A binder for this site must cover exposed aromatic and aliphatic side chains while accommodating the aspartates and amides among them, which are costly to strip of water without a polar partner. The target is a bacteriophage protein from Pseudomonadota, and the binder is a helical minibinder of 82 residues. Nothing here is measured: both the structures and the outcomes are computed.

Target: MQLDSVDVNVDFNGIVIFAYPDLNGFFDKPIAQRQNILQDFTQTDLGDKIVDAGVVLPIINIDDGSYFVRFFDVEPENSLGREVVFSDSGYVLKVTSELYVADAAVFWDWEEYLGWRKVSVPCGNYAATVQGVKFTDANHQIARVGYDIILNETGKLQPRTATIRADSRIG

Starting binder: MSLEEIAREIFRSPVWRSLLLDPYVVFKAYEEAGRLGDPPPLAERYGGDNSPERRERRRRLYESFLRYADRAIERLLRRRRR

Predicted starting complex, target first:
């Protein structure tokens, strides 16, 4: 059901879920300390290739703050207080070694492993659905917000059909 | 020339260039970088960390982002004048 869960503090309008050291394979030389790889992603098609390869799954254009990020192998049961604000299918994720969740800022100012949260997801190729989720209390006040990542294992990595431009704000 | 046209010419990545096309993100960057005065605190509903250390971290990140965006736009404008 739930595979793992982490909390992430966001200071740069985004969350990145990424396979590492797989990410290194897309660079001609080791990523340097303090390198701005997000700039590399925006100025060429490198970042698109990385996302299409399932090596990075970005959740960007979100407010700064604290979020849960939960991983499931099947959509969790609806419970009192859990509200799905949006559900976007067509993401892809390929896990060959380790998977991490971090503030998108780690790609803007690279410090290997600093601030990264390791998550336990079995090796495999996944179609992924990203759900923006809020939990409300009995008084309909928001208690927590975050993202549920629903992973469906596939025999081979599927083409990405998700649009990253979508507004991922929960609010 | 619109911001969308500029972004398409400077940034090849449809996935990642959206950061420059979202007016809220650009306004947020100006705000957090201190270009509009002292930034207001993050809203508590997202568990905002408003300590001086975290505020300074956000200021540095967003200022760095704005400098990159400014340089990219300058480069484009110089190229079009040629």
């Amino acid at each position: 059901m739930q595979l793992d869960s982490v909390d992430v503090n966001v200071d740069f309008n985004g969350i990145v879920i990424f396979a590492y050291p797989d990410l290194n394979g897309f660079f001609d030389k080791p990523i340097a300390q303090r390198q701005n790889i997000l700039q590399d992603f925006t100025q060429t098609d490198l970042g698109d290739k990385i996302v299409d390869a399932g090596v990075v799954l970005p959740i960007i254009n979100i407010d700064d703050g604290s979020y849960f990020v939960r991983f499931f192998d099947v959509e969790p049961e609806n419970s009192l207080g859990r509200e799905v604000v949006f559900s976007d299918s067509g993401y892809v994720l390929k896990v060959t070694s380790e998977l991490y969740v971090a503030d998108a800022a780690v790609f803007w100012d690279w410090e290997e492993y600093l601030g990264w949260r390791k998550v336990s997801v079995p090796c495999g190729n996944y179609a992924a659905t990203v759900q923006g989720v809020k939990f409300t209390d009995a008084n309909h006040q928001i208690a927590r917000v975050g993202y549920d990542i629903i992973l469906n294992e596939t025999g081979k990595l599927q083409p990405r059909t998700a649009t990253i431009r979508a507004d991922s704000r929960i609010g | 020339m619109s911001l969308e046209e500029i972004a398409r010419e400077i940034f090849r990545s449809p996935v990642w260039r959206s950061l420059l096309l979202d007016p809220y993100v650009v306004f947020k960057a100006y705000e957090e970088a201190g270009r509009l005065g002292d930034p207001p605190p993050l809203a508590e509903r997202y568990g905002g960390d408003n300590s001086p250390e975290r505020r300074e971290r956000r200021r540095r990140l967003y200022e760095s982002f704005l400098r990159y965006a400014d340089r990219a736009i300058e480069r484009l404008l110089r190229r079009r004048r040629r």

Substitutions always refer to the binder. Each design is made from, and compared with, the best so far, called the template.

## Design 1

D22F, L61D and Y68H are predicted to impair binding. In helix 2, F22 gives up a salt bridge to target R169. In helix 4, D61 replaces packing on target F12 and A105 with a charge near target D109, and H68 lacks the tyrosine's hydrogen bonds to target T42 and Q43. Any of these could contribute.

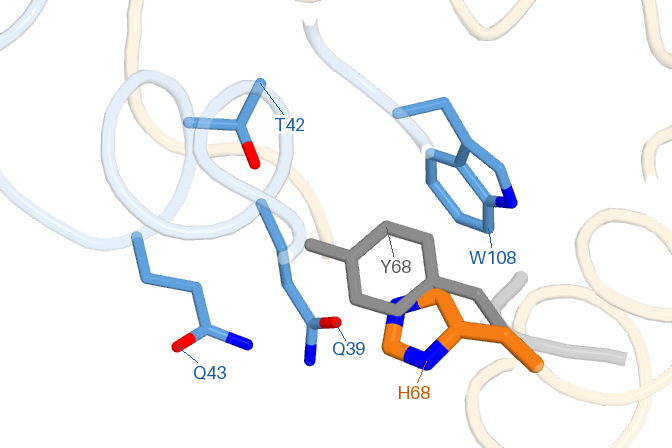
Y68H beside target Q39, T42, Q43 and W108, with the old side chain gray, the new one orange and target residues blue. Here and below, any dashes link polar atoms that lie close in one sampled model; some don't hold up in repeat predictions, and the text doesn't count them.

## Design 2

With P14A, L19F, V26R and F65L, the modelled interaction gets much stronger. In helix 2, L19 packed only on target I60, whereas F19 also reaches F12, N13, L38 and A104, suggesting that the ring fills a largely hydrophobic recess. R26 adds a salt bridge to target D63, the A14 backbone hydrogen-bonds to target D48, and L65 keeps the packing on target F12 and W108. The individual contributions are unresolved, and all four enter the template.

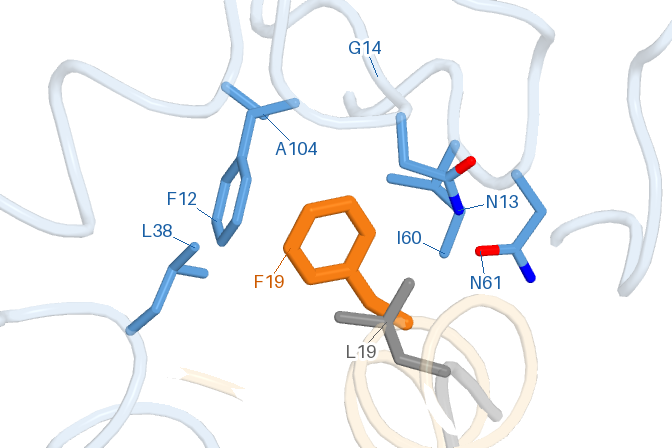
L19F among target F12, N13, L38, I60 and A104.

## Design 3

The design with V15I, F27Y and P40S is predicted to bind more tightly. I15 packs on target V51 as well as I164, while Y27 only grazes the target. In a loop, P40 merely rested on target D63; S40 hydrogen-bonds to D63 and D64, offering hydroxyl and backbone NH donors that proline lacks. This becomes the template.

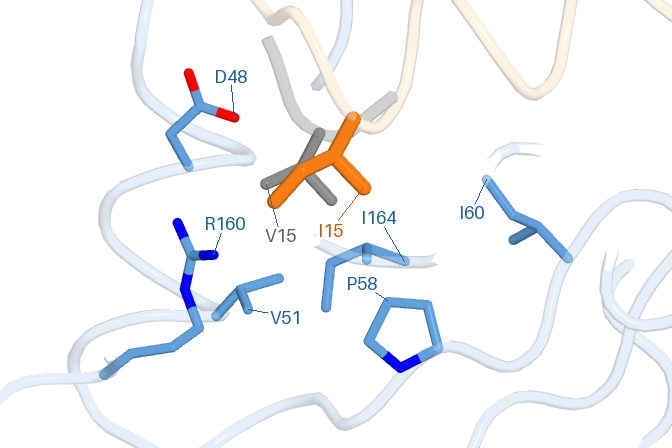
V15I near target D48, V51 and I164.

## Design 4

F19L, R26V and Y62R rank far worse. L19 withdraws from target F12, N13 and A104, probably leaving the recess underfilled, and V26 cannot pair with target D63. In helix 4, R62 trades the tyrosine's packing on target N13 for a hydrogen bond and gains a salt bridge to target D64, without rescuing the design.

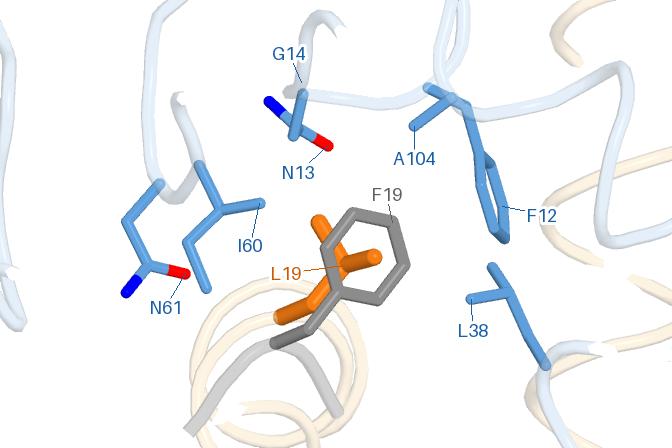
F19L among target F12, N13, L38, I60 and A104.

## Design 5

Combining R12Y, P39Q, L42I and Y46R is predicted to weaken binding. Y12 keeps its backbone hydrogen bond to target T42, and in helix 3, R46 still contacts target S66 and V145. Q39 and I42 make modest contacts, but nearby S40 loses packing on target D63 and its backbone bond to D64. That disturbance may explain the decline.

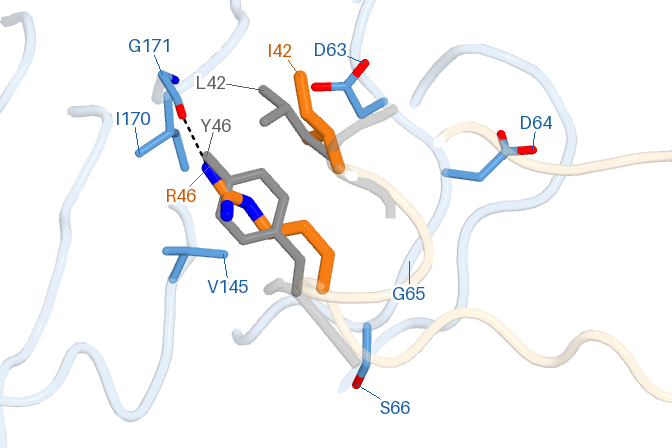
Y46R and L42I near target D63, S66, V145 and G171.

## Design 6

L20V, D38E and A43G leave predicted binding essentially unchanged, so the template stays. The shorter V20 retains target T42 but loses W108, G43 loosens contact with target D64, and residue 38 remains off the interface. The salt bridge from R26 to target D63 also disappears, suggesting it is dispensable.

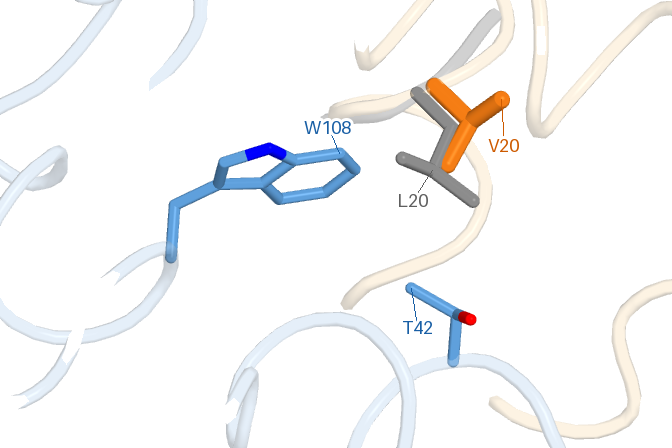
L20V beside target T42 and W108.

## Design 7

E32D, P39L and L42H rank about level with the template and are not retained. Residue 32 stays clear of the target, L39 packs on target D64, and H42 turns a marginal contact with target D63 into a hydrogen bond. Lost backbone bonds from S18 and F19 to the target may offset these gains.

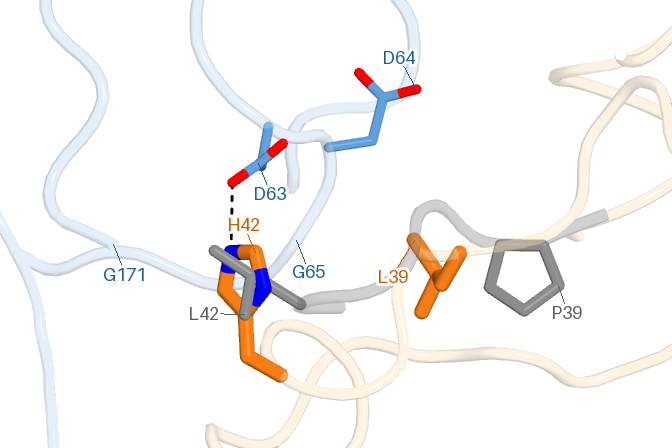
L42H and P39L near target D63, D64 and G171.

## Design 8

The modelled interaction gets weaker with P23R, A43I, R58H and L65Y. In helix 4, R58 formed salt bridges with target D11 and D64; the shorter, mostly neutral H58 hydrogen-bonds only to D11, a plausible cost. R23 brings positive charge near target R169, I43 shifts from target D64 to G65, and Y65 keeps the leucine's partners.

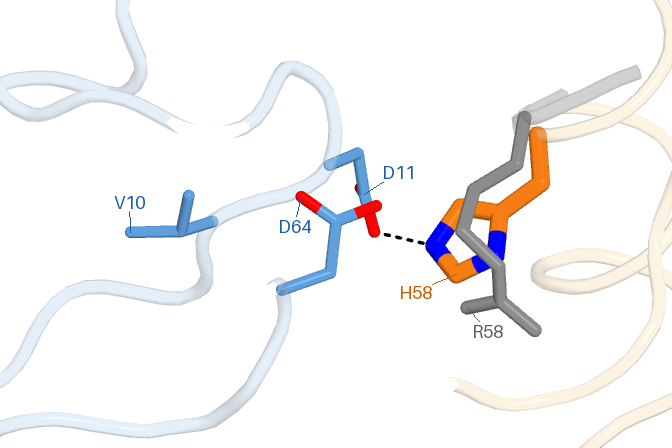
R58H beside target D11 and D64.

## Design 9

D22K, Y46K, L61M and L65Y are predicted to impair binding severely. K22 reverses the charge that paired with target R169. K46 gains a salt bridge to target D63 but loses the hydrogen bond to the backbone of target I170, while S40 loses bonds to target D64. M61 and Y65 retain their contacts, so the polar rearrangements are the more visible suspects.

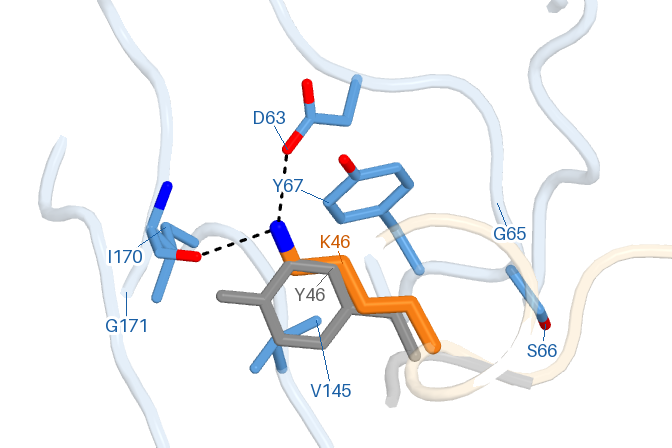
Y46K near target D63, S66, V145 and I170.

## Design 10

With S40N, L42F, Y62R and L65F, the binder is predicted to bind much more weakly. N40 holds target D63 but releases D64, and R62 exchanges the tyrosine's contacts with target D11, F12 and N13 for a salt bridge to D64. These losses appear to outweigh the broader packing of F42 on target D63, Y67, V145 and G171. F65 keeps the same partners.

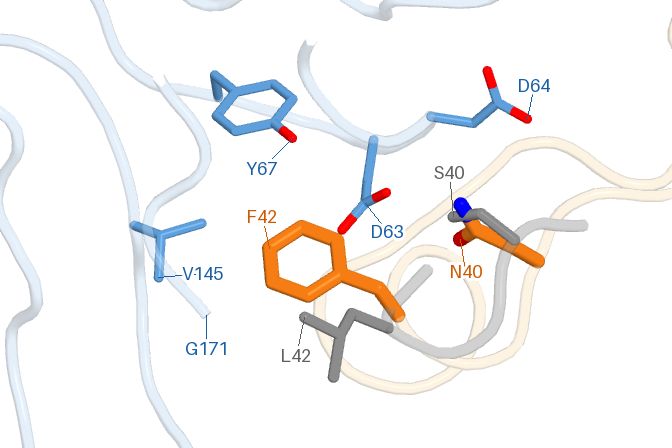
S40N and L42F near target D63, D64, Y67 and V145.

## Design 11

R17K, F19V and R26A rank far worse. K17 gives up only a marginal contact with target T42, and A26 removes a salt bridge that design 6 lost without penalty. The likeliest cause is therefore V19, which, like leucine, reaches target L38 and I60 but misses F12, N13 and A104.

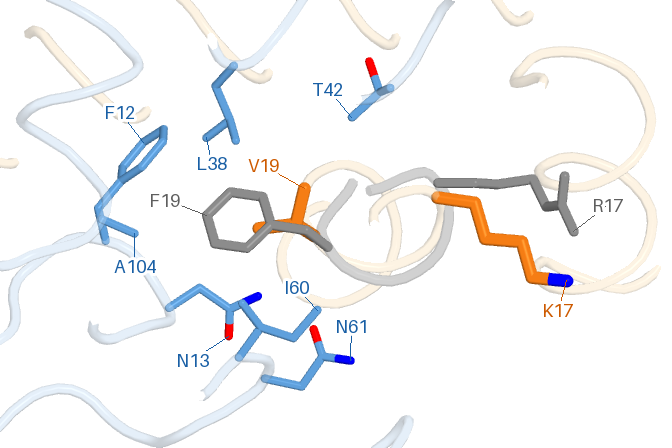
F19V and R17K near target F12, N13, L38, T42 and I60.

## Design 12

S40N, R57Y and L65V make the modelled interaction much weaker. N40 hardly reaches target D64 and lacks the serine's hydrogen bonds. In helix 4, neutral Y57 cannot replace the arginine's salt bridges to target D11 and D103. V65 still packs on target F12 and W108, pointing toward the abandoned carboxylates as the cause.

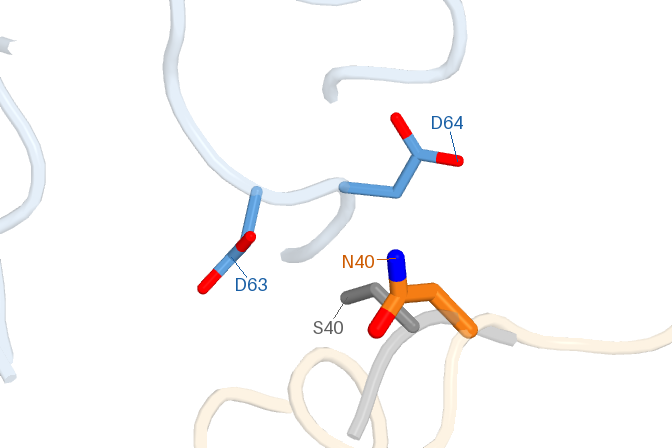
S40N beside target D63 and D64.

## Design 13

Introducing P23V, A43M and R58Y is predicted to impair binding sharply. Y58 packs on target D11 but pairs with neither it nor D64, echoing design 8. M43 moves from target D64 to G65, as isoleucine did, and V23 adds packing on target F12. Loss of the arginine's charge is a likely contributor.

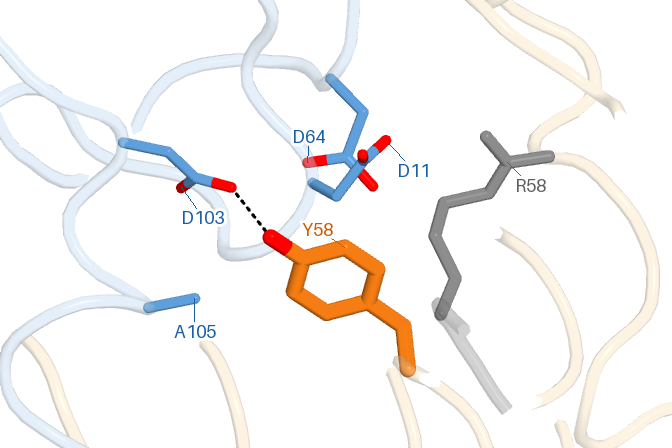
R58Y near target D11 and D64.

## Design 14

L20V, L42H and L76Y are predicted to improve binding. Where leucine made only glancing contact, H42 packs on target D63 and Y67 and hydrogen-bonds to Y67, and G47 gains a backbone bond to target S66. V20 loses packing, and Y76 has no stable contact. L20V and L42H each appeared earlier in neutral designs, so the benefit may depend on context. All three join the template.

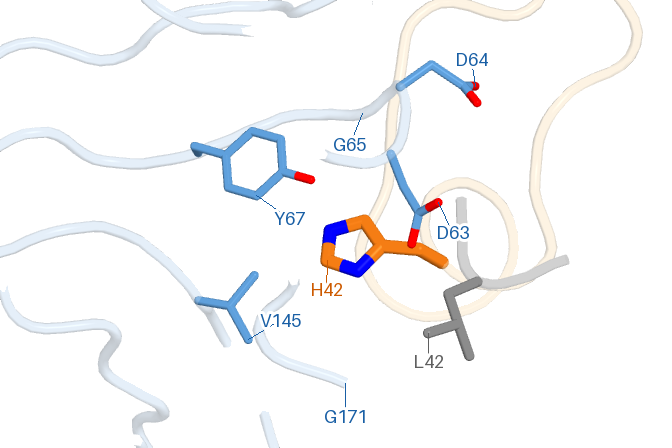
L42H near target D63, Y67 and G171.

## Design 15

The design carrying I15K, A43Y and D49N is predicted to bind more weakly. K15 keeps the isoleucine's packing and pairs with target D52, but approaches positively charged target R160. N49 loses a faint contact with target N9. Y43 covers target D64 and G65 while S40 loses hydrogen bonds to D64, so bulk at position 43 may displace the loop.

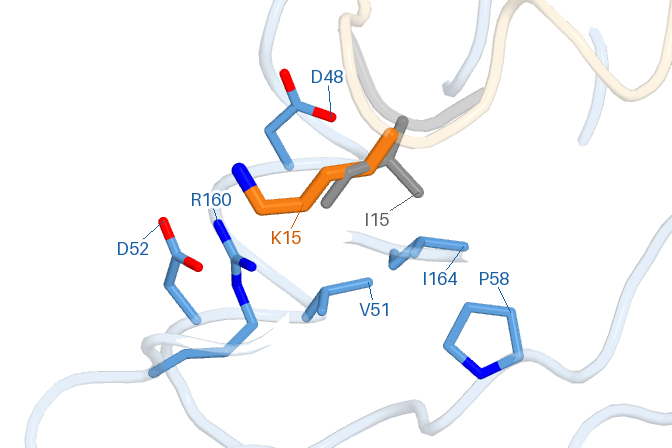
I15K among target D48, V51, D52 and R160.

## Design 16

I15L, D22R, Y46P and L65I rank much worse. L15 and I65 preserve their predecessors' packing. R22 forfeits the salt bridge to target R169, and P46 loses the tyrosine's hold on target I142, V145 and G171. Proline may also distort helix 3, making these latter substitutions the likelier causes.

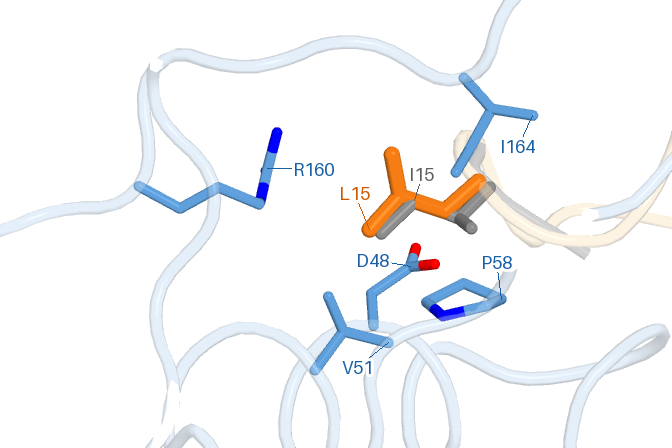
I15L near target D48, V51, R160 and I164.

## Design 17

The modelled interaction weakens greatly with F11Q, R12N and L61V. Q11 packs on target T42, but N12 replaces the backbone bond to T42 with one to target Q43. V61 retains target F12 while losing A105 and W108. A shifted loop and thinner hydrophobic cover could both contribute.

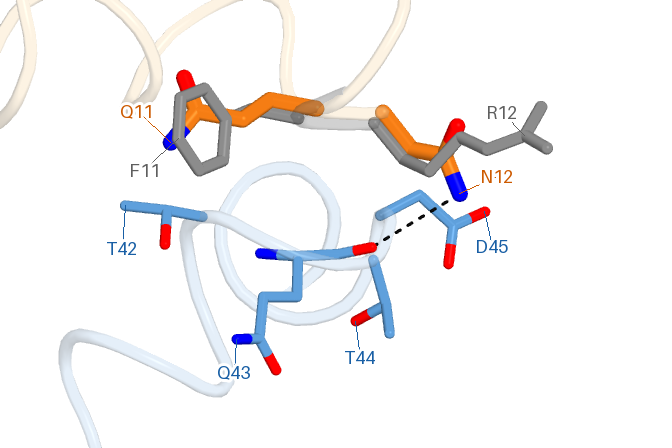
R12N and F11Q beside target T42, Q43 and T44.

## Design 18

R12Q, I15R and P23S make no appreciable difference to predicted binding and are not retained. Q12 preserves the backbone bond to target T42, and S23 hydrogen-bonds to target N13. R15 leaves target V51, packs on P58 and I60, and bonds to the backbone of A162 and T163, perhaps compensating for its proximity to target R160.

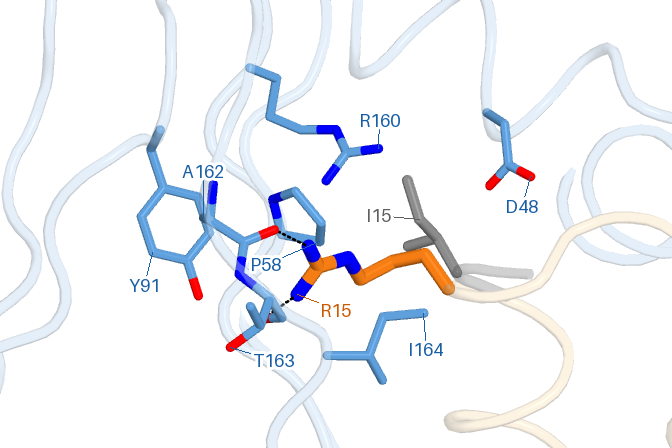
I15R near target P58, R160, A162 and T163.

## What the predictions favor

Design 14 is best overall. It combines the substitutions of designs 2, 3 and 14, has a confidently modelled interface and ranks far better than the start.

Final binder: MSLEEIAREIFRSAIWRSFVLDPYVRYKAYEEAGRLGDPSPHAERYGGDNSPERRERRRRLYESLLRYADRAIERYLRRRRR

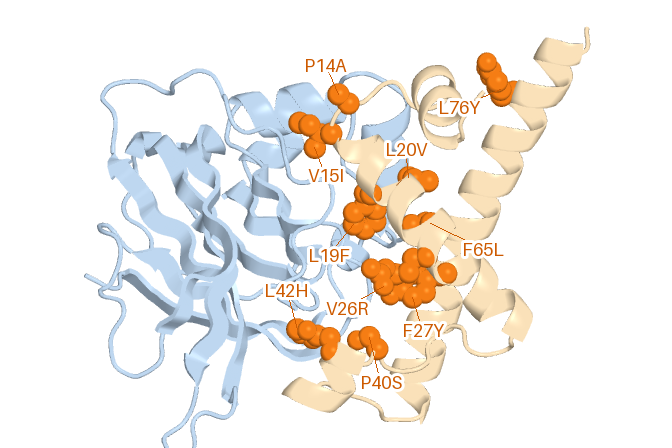
The final complex, with the target pale blue, the binder pale orange and side chains that differ from the start as orange spheres.

Because substitutions came in groups, preferences at single positions are inferences. The predictions favor aromatic bulk in helix 2: F19 between target F12, L38 and I60, beside W16, which is never varied and packs on target F41, V51 and P58. In helix 4, they favor leucines at 61 and 65 over target F12 and W108, with Y62 against target N13 and Y68 bonding to target T42 and Q43.

Around this core, they favor R57 and R58 facing target D11, D64 and D103, D22 facing target R169, and serine at 40 to bond with target D63 and D64. Y46 suits the patch around target V145, and histidine at 42 can engage target Y67. Position 15 accepts isoleucine or, in one context, arginine, and residue 12 appears to need its backbone bond to target T42.

The changes to avoid are a smaller side chain at 19, bulk at 43, asparagine at 40, loss of charge at 57 or 58, and replacement of D22 or the interface tyrosines. Despite the site's acidity, a new salt bridge does not by itself ensure tighter predicted binding.